Scientist: How does a small helical binder cover a surface where exposed hydrophobic side chains sit among charges and bare backbone groups? That is the problem posed by this site on a MIP18 family-like domain-containing protein from Sphingomonadales.

The target sequence is: MHDLEGLIRRELDTIKDPCSIASGVPLGLDEMGLIDRIDIVGAAVTVYLRLTSPFCHMIGFFHVEAARLLGAIDGIETVQVIADNGLDWTPSLISAKAQRLRSERILAMADGLSEPA

The starting minibinder, 75 residues long, is: PPPSRREYYYQRFHAAANLLNDLFEIKDLRGRVSRRAVDRVAAEFRRLRREDPDLRELAAAFEAYLERFLDRINN

Predicted structure:
Amino acid sequence: MHDLEGLIRRELDTIKDPCSIASGVPLGLDEMGLIDRIDIVGAAVTVYLRLTSPFCHMIGFFHVEAARLLGAIDGIETVQVIADNGLDWTPSLISAKAQRLRSERILAMADGLSEPA
Amino acid sequence: PPPSRREYYYQRFHAAANLLNDLFEIKDLRGRVSRRAVDRVAAEFRRLRREDPDLRELAAAFEAYLERFLDRINN
């Protein structure tokens, strides 16, 4: 038996986070740790997102893409996307593989952030 | 076309938050984070909140973010 939440999560993970594209490690919503939880009540799905900061402009893009993808799934009639305040995401929520790929870029950036004496 | 003034500053606060997230990741890798680097990021955007009421709301959101960040690195 296929889990509906698992299908929804896989579909949402096809939506790539633009910040991750800019960093050179394209990551979907799930792999980037942006999905907080998914509530399914009958034919209604609510996706709760955890944003990387309070200043993320991407909620409209995520909502449109999620509604398009999930609305095509048989048995889903309504889709809501609710973003948090952007205060709870940390880089530790990124997949372990992606964290490893990012670490070289982050450590190189750390050299540019060295404190002067 | 260039972004509006509000959009420009919104992007600057987003970039500052991203830099703080990078500093947090550096702390995870090295065990330490530069407090001076954190203070420099915060100081730039604290100046902006005094200049424009619309920027004050964005700056207040940044202060909340910074408070949460500092709590994490002192954990």
């Amino acid at each position: 038996m296929h889990d509906l939440e698992g299908l929804i999560r896989r579909e949402l993970d096809t939506i790539k986070d633009p910040c991750s594209i800019a960093s050179g490690v394209p990551l979907g919503l799930d792999e980037m740790g942006l999905i907080d939880r998914i509530d399914i009540v009958g034919a209604a799905v609510t996706v709760y997102l955890r944003l990387t900061s309070p200043f993320c402009h991407m909620i409209g893009f995520f909502h449109v893409e999620a509604a398009r993808l999930l609305g095509a799934i048989d048995g889903i009639e309504t889709v809501q996307v609710i973003a948090d305040n952007g205060l709870d995401w940390t880089p530790s929520l990124i997949s372990a593989k992606a964290q490893r790929l990012r670490s070289e870029r982050i450590l190189a950036m750390a050299d540019g952030l060295s404190e002067p004496a | 076309p260039p972004p509006s003034r509000r959009e420009y500053y919104y992007q600057r606060f987003h970039a500052a938050a991203n830099l703080l997230n990078d500093l947090f990741e550096i702390k995870d890798l090295r065990g330490r984070v530069s407090r001076r680097a954190v203070d420099r990021v915060a100081a730039e955007f604290r100046r902006l909140r005094r200049e424009d009421p619309d920027l004050r709301e964005l700056a207040a959101a940044f202060e909340a973010y910074l408070e949460r960040f500092l709590d994490r690195i002192n954990n």

Colleague: It has to bury the greasy parts while leaving polar groups with partners or water. Binder helix 1 runs from the target loop around F55 to the target helix bearing R102 and I106, while binder helix 3 meets target P54, L87 and D88. The structures and binding changes are all computed, not measured, and reflect how a model rates each variant's interface.

Scientist: With the starting design as the baseline, what do F24->D and R35->D do together?

Colleague: The mutant scores below the baseline. Binder F24 originally rests on target T90 and P91, while binder R35 only grazes target E115. With two aspartates there is no reliable placement of the binder, and neither mutation can be blamed alone.

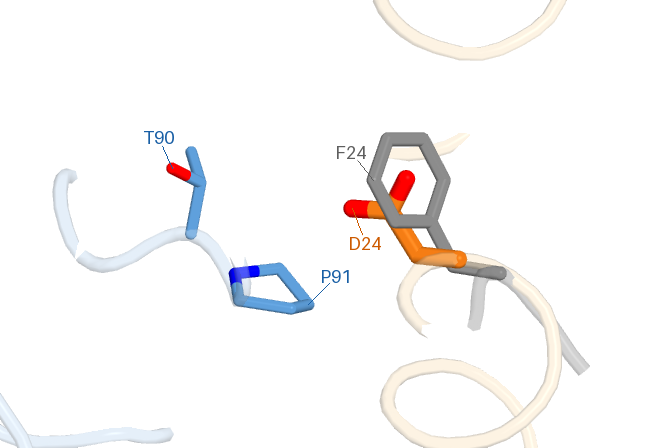
F24->D near target T90 and P91, with the old side chain gray, the new one orange and target residues blue. These views use one predicted model apiece and draw its polar contacts as dashes; the text counts only contacts that most of the models share.

Scientist: What about Y10->R, in helix 1?

Colleague: Predicted affinity rises. The tyrosine lies against target F55 and H57. Arginine keeps both contacts and adds hydrogen bonds to H57 and the F55 backbone, so its long stem plausibly supplies packing while its tip satisfies polar groups. This mutant becomes the baseline.

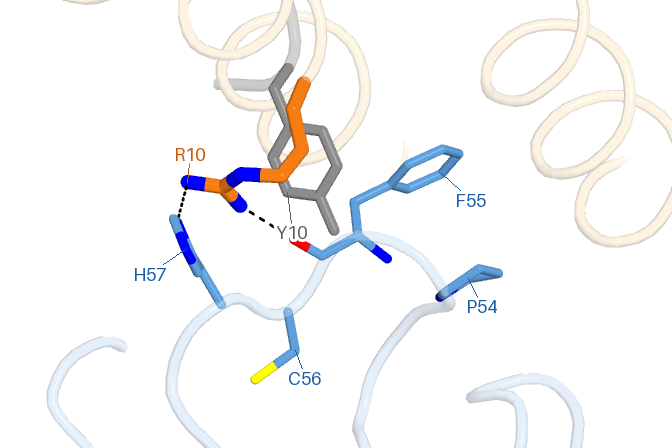
Y10->R beside target P54, F55, C56 and H57.

Scientist: How does N18->Q fare, further along that helix?

Colleague: It is computed to be unfavorable. Asparagine hardly reaches target C19 and T52, whereas the longer glutamine contacts C19 and hydrogen-bonds to T52. Those gains do not explain the decline.

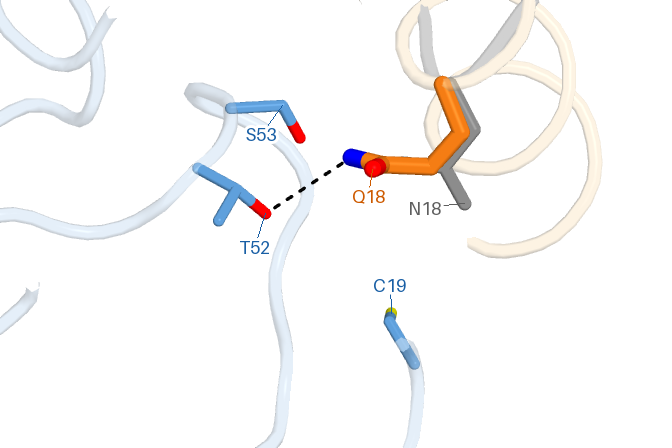
N18->Q with target C19, T52 and S53.

Scientist: And R68->V, in helix 3?

Colleague: Predicted affinity falls sharply. The arginine lies along target L87, hydrogen-bonds to its backbone and forms a salt bridge with target D88. Valine has neither that reach nor those polar groups, which may be why the model finds no convincing bound arrangement.

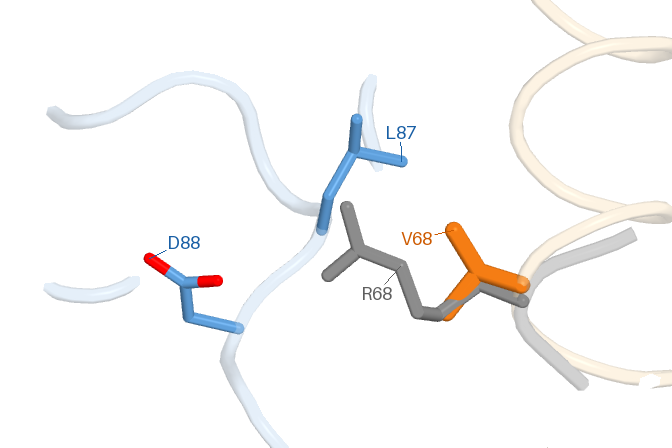
R68->V next to target L87 and D88.

Scientist: Suppose helix 1 takes both F13->L and F24->E.

Colleague: That mutant is expected to be a stronger binder. Leucine preserves the contact with target F55, and glutamate still touches target P91 but gives up T90. Binder R72 also loses its hydrogen bond to the target L87 backbone. The contacts offer no clear reason for the gain, and neither mutation can take sole credit. Both join the baseline.

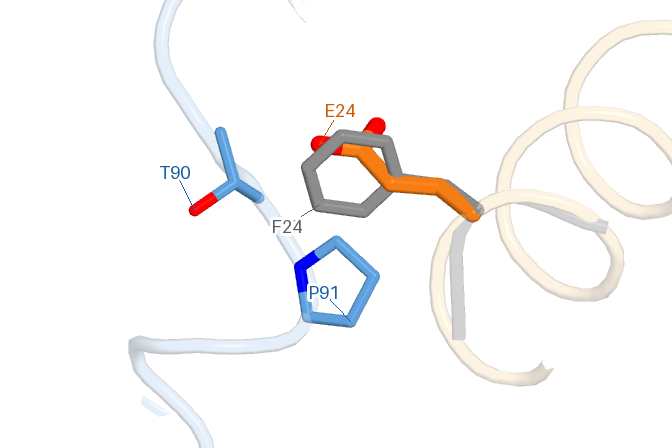
F24->E beside target T90 and P91.

Scientist: What happens with N21->E plus E25->D?

Colleague: The pair scores far below the baseline. Binder N21 hydrogen-bonds to the target T52 backbone and touches W89, while binder E25 contacts target P91 and I106 and pairs with R102. The mutant has no dependable pose. Losing an amide donor or shortening the acid could each be responsible.

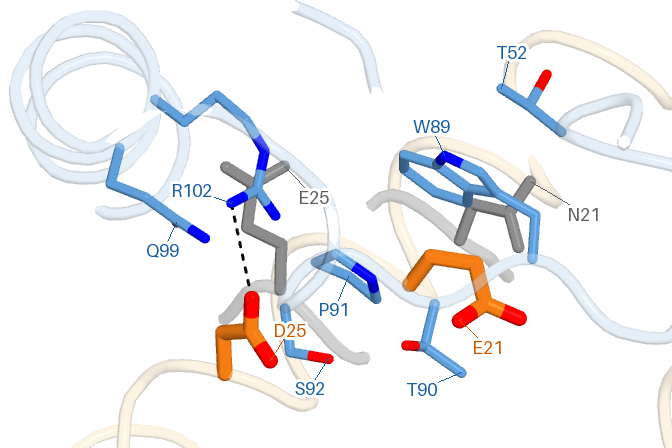
N21->E and E25->D among target residues including T52, W89, P91 and R102.

Scientist: And H14->V together with E25->L?

Colleague: They are expected to reduce affinity. Valine keeps target F55 but loses the histidine's hydrogen bond to S53 and its contact with C56. Leucine lies against target P91, Q99 and R102, and its backbone hydrogen-bonds to S103, but it cannot make the salt bridge. Binder D22 pairs with target R102 instead, and binder N21 loses its hydrogen bond. Either mutation could carry the cost.

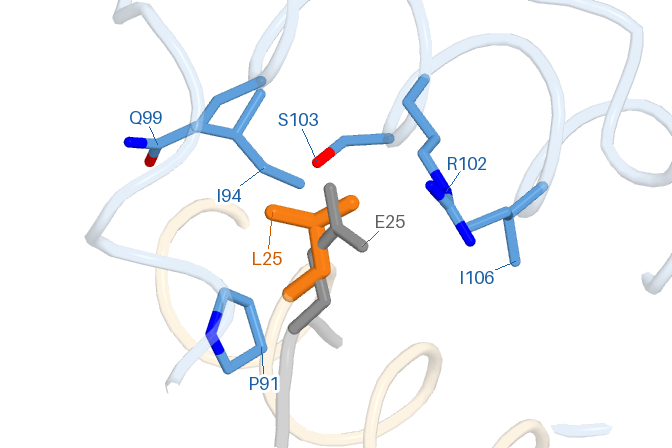
E25->L with target residues including P91, Q99, R102 and S103.

Scientist: What does A17->L do, in the middle of helix 1?

Colleague: It is computed to be strongly unfavorable. The alanine sits directly against target F55, and with leucine the binder cannot be placed with confidence. The likely reading is that this spot has room for little more than a methyl group.

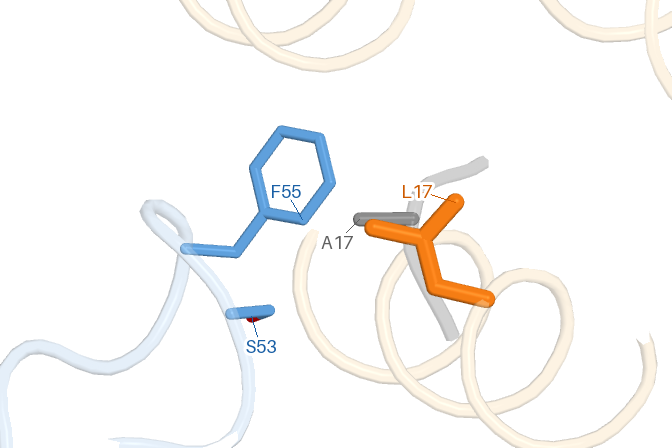
A17->L near target S53 and F55.

Scientist: How about Y65->F, in helix 3?

Colleague: This mutant scores above the baseline and replaces it. The ring retains target P54 and L87 and adds S53, and binder A61 now meets target P54, although binder H14 loses its contacts with target S53 and C56. Removing the hydroxyl may let helix 3 settle more snugly against these loops.

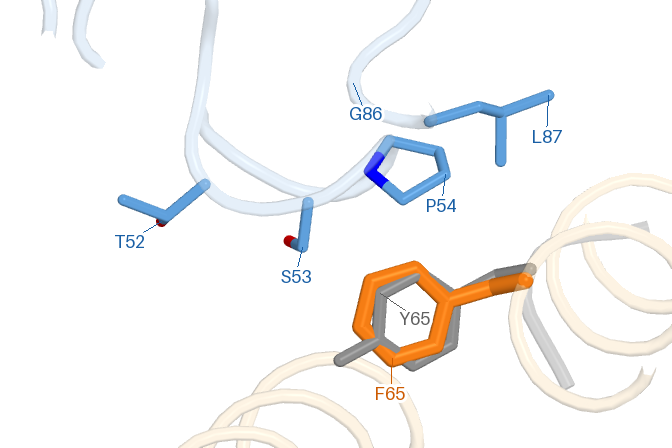
Y65->F among target T52, S53, P54, G86 and L87.

Scientist: What follows from E25->F alone?

Colleague: Predicted affinity falls. Phenylalanine keeps target P91 and I106 and spreads over Q99, R102 and S103, but the glutamate's salt bridge is gone. Broader packing apparently does not make up for it, even with binder D22 now pairing with target R102.

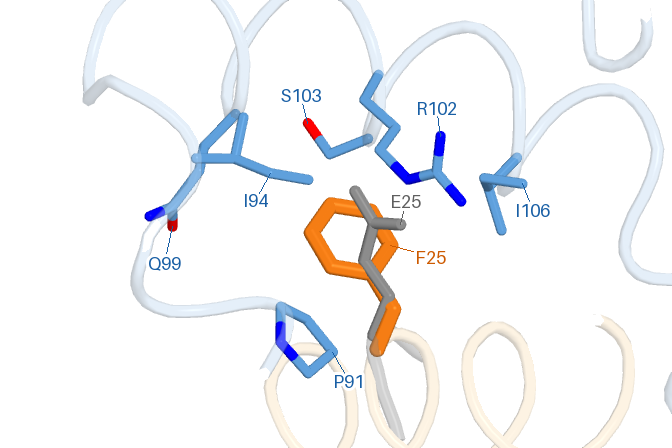
E25->F with target residues including P91, Q99, R102, S103 and I106.

Scientist: Back at binder position 13, what about L13->Q?

Colleague: The mutant is expected to be a much weaker binder. Leucine, like the original phenylalanine, presses on target F55, whereas glutamine yields no trustworthy complex. This suggests that the position accepts different hydrophobic shapes, but that a polar amide is a poor partner for that ring.

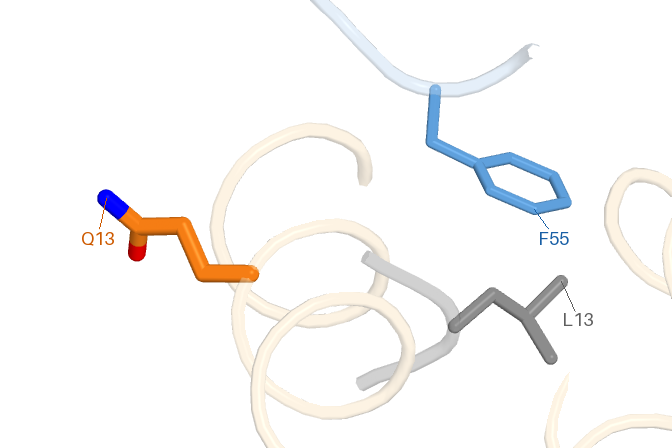
L13->Q near target F55, with the mutant overlaid on the earlier design's pose.

Scientist: What if A17->L is combined with A61->R?

Colleague: Predicted affinity falls steeply. Both alanines touch target F55, and binder A61, in helix 3, also touches target P54. The mutant's placement is uncertain, perhaps through crowding. Since A17->L is already very costly alone, this says little about the arginine itself.

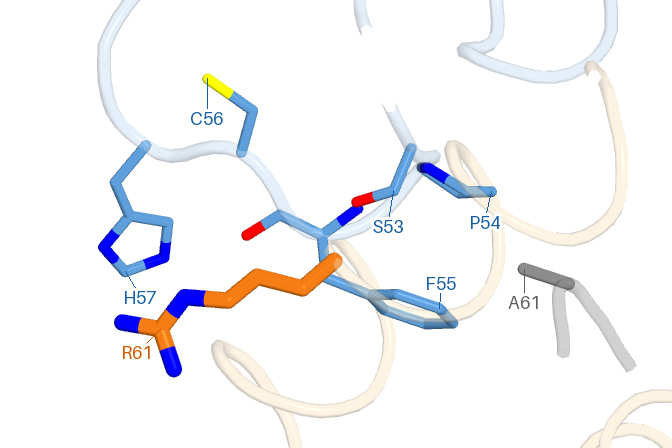
A61->R beside target S53 through H57, with the mutant superimposed on the earlier design's pose.

Scientist: And L23->F, in helix 1?

Colleague: It scores far below the baseline. Leucine only brushes target L113, and phenylalanine makes no lasting target contact. Nearby, binder L19, D22 and E25 lose their packing on target L113, M109 and I106, respectively. Despite some gains elsewhere, the bulkier ring may disturb how helix 1 lies along the target helix.

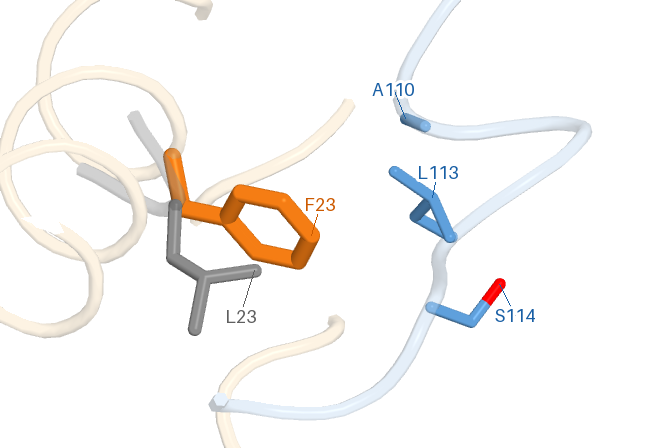
L23->F near target A110, L113 and S114.

Scientist: How do E25->D and E57->R fare as a pair?

Colleague: They are expected to reduce affinity greatly. Aspartate keeps target P91 and the salt bridge with R102 but no longer reaches I106, which binder L29 also loses. Binder position 57, in helix 3, has no persistent target contact with either side chain.

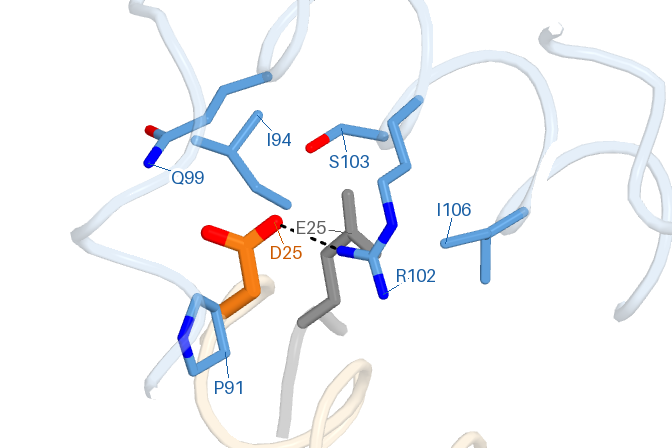
E25->D with target residues including P91, R102, S103 and I106.

Scientist: What about E25->D by itself?

Colleague: It too is computed to be highly unfavorable, so the drop does not require E57->R. Again the salt bridge with target R102 survives and the I106 contact disappears, and here binder D22 also leaves target M109. Charge alone seems insufficient. Glutamate's extra methylene probably lets it pair and pack at once.

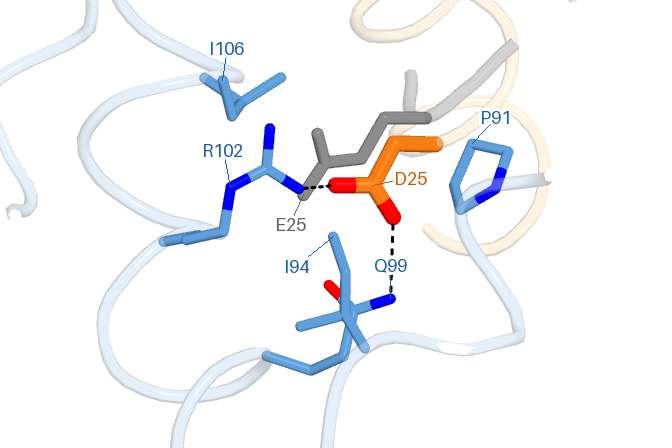
E25->D among target P91, I94, Q99, R102 and I106.

Scientist: What does D28->N do, late in helix 1?

Colleague: Predicted affinity is essentially unchanged, and the baseline stays. Both acid and amide merely skim target P91 and S92, so this charge appears to matter little.

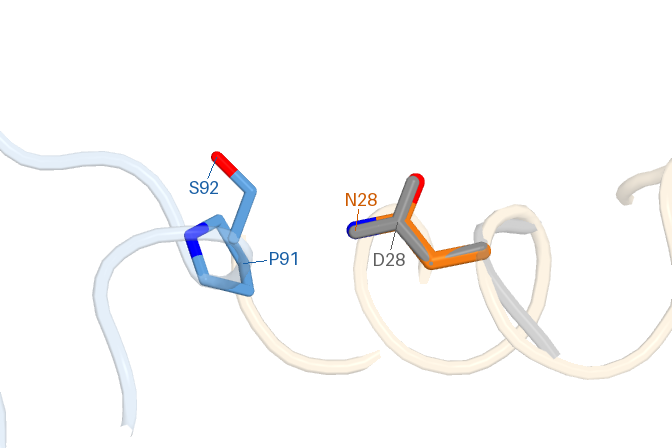
D28->N beside target P91 and S92.

Scientist: And R40->V, in helix 2?

Colleague: That mutant is expected to be a far weaker binder. Arginine makes only glancing contact with target L113, and valine has no stable contact, so the interface does not account for so large a loss. Valine's poor helix propensity might affect the binder's own shape, but that is conjecture.

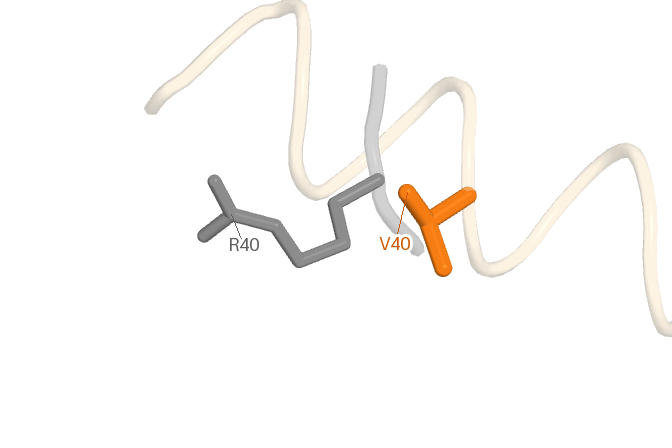
R40->V with the old binder overlaid on the new pose and no target residue near enough to draw.

Scientist: What about L58->F, in helix 3?

Colleague: It scores about level with the baseline and is not carried forward. Either side chain rests on target F55. Binder R10 trades its hydrogen bond with target H57 for one to the C56 backbone, and binder Q11 and H14 gain contacts, with no clear net benefit.

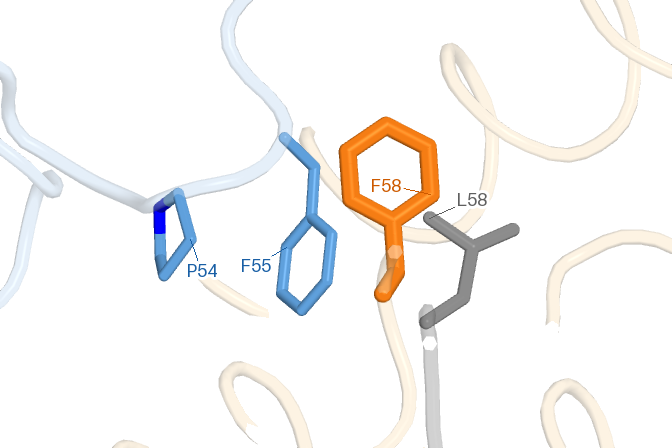
L58->F next to target P54 and F55.

Scientist: Which design ranks highest overall?

Colleague: The one carrying Y10->R, F13->L, F24->E and Y65->F. It scores far above the starting design, and its interface is predicted with confidence.

Its sequence is: PPPSRREYYRQRLHAAANLLNDLEEIKDLRGRVSRRAVDRVAAEFRRLRREDPDLRELAAAFEAFLERFLDRINN

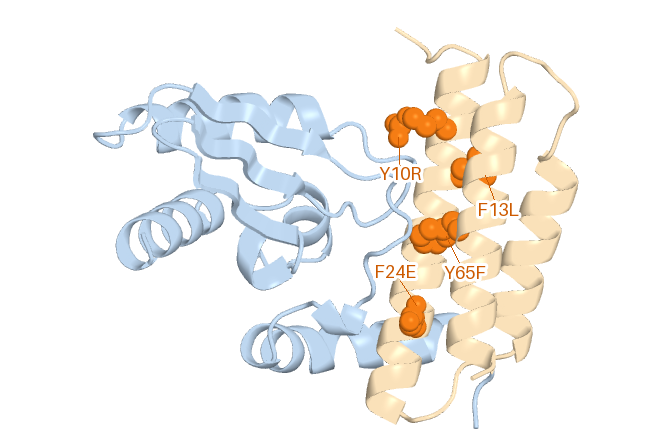
The whole final complex, with the target pale blue, the binder pale orange and side chains that differ from the start as orange spheres.

Scientist: So what does this target want from a binder?

Colleague: The predictions favor a close hydrophobic enclosure for target F55, built from binder L13, A17, L58, A61 and F62, with H14 alongside. Position 13 does best nonpolar and 17 small, while 58 accepts leucine or phenylalanine. Beside them, binder 65 prefers phenylalanine to tyrosine against target P54 and L87.

Around that core, they favor polar side chains that also pack. Binder R10 hydrogen-bonds to target F55 and H57, binder N21 to the target T52 backbone, and binder R68 engages target L87 and D88. On the target helix, binder E25 supplies both the charge for R102 and the reach for I106, while binder L29 and R30 extend the interface to target L107 and D111.

The predictions disfavor leucine at binder 17, glutamine at 13 or 18, phenylalanine at 23, a shorter or uncharged residue at 25, and valine in place of R40 or R68. Extra contacts do not guarantee higher predicted affinity, and a residue that hardly meets the target is not necessarily free to change.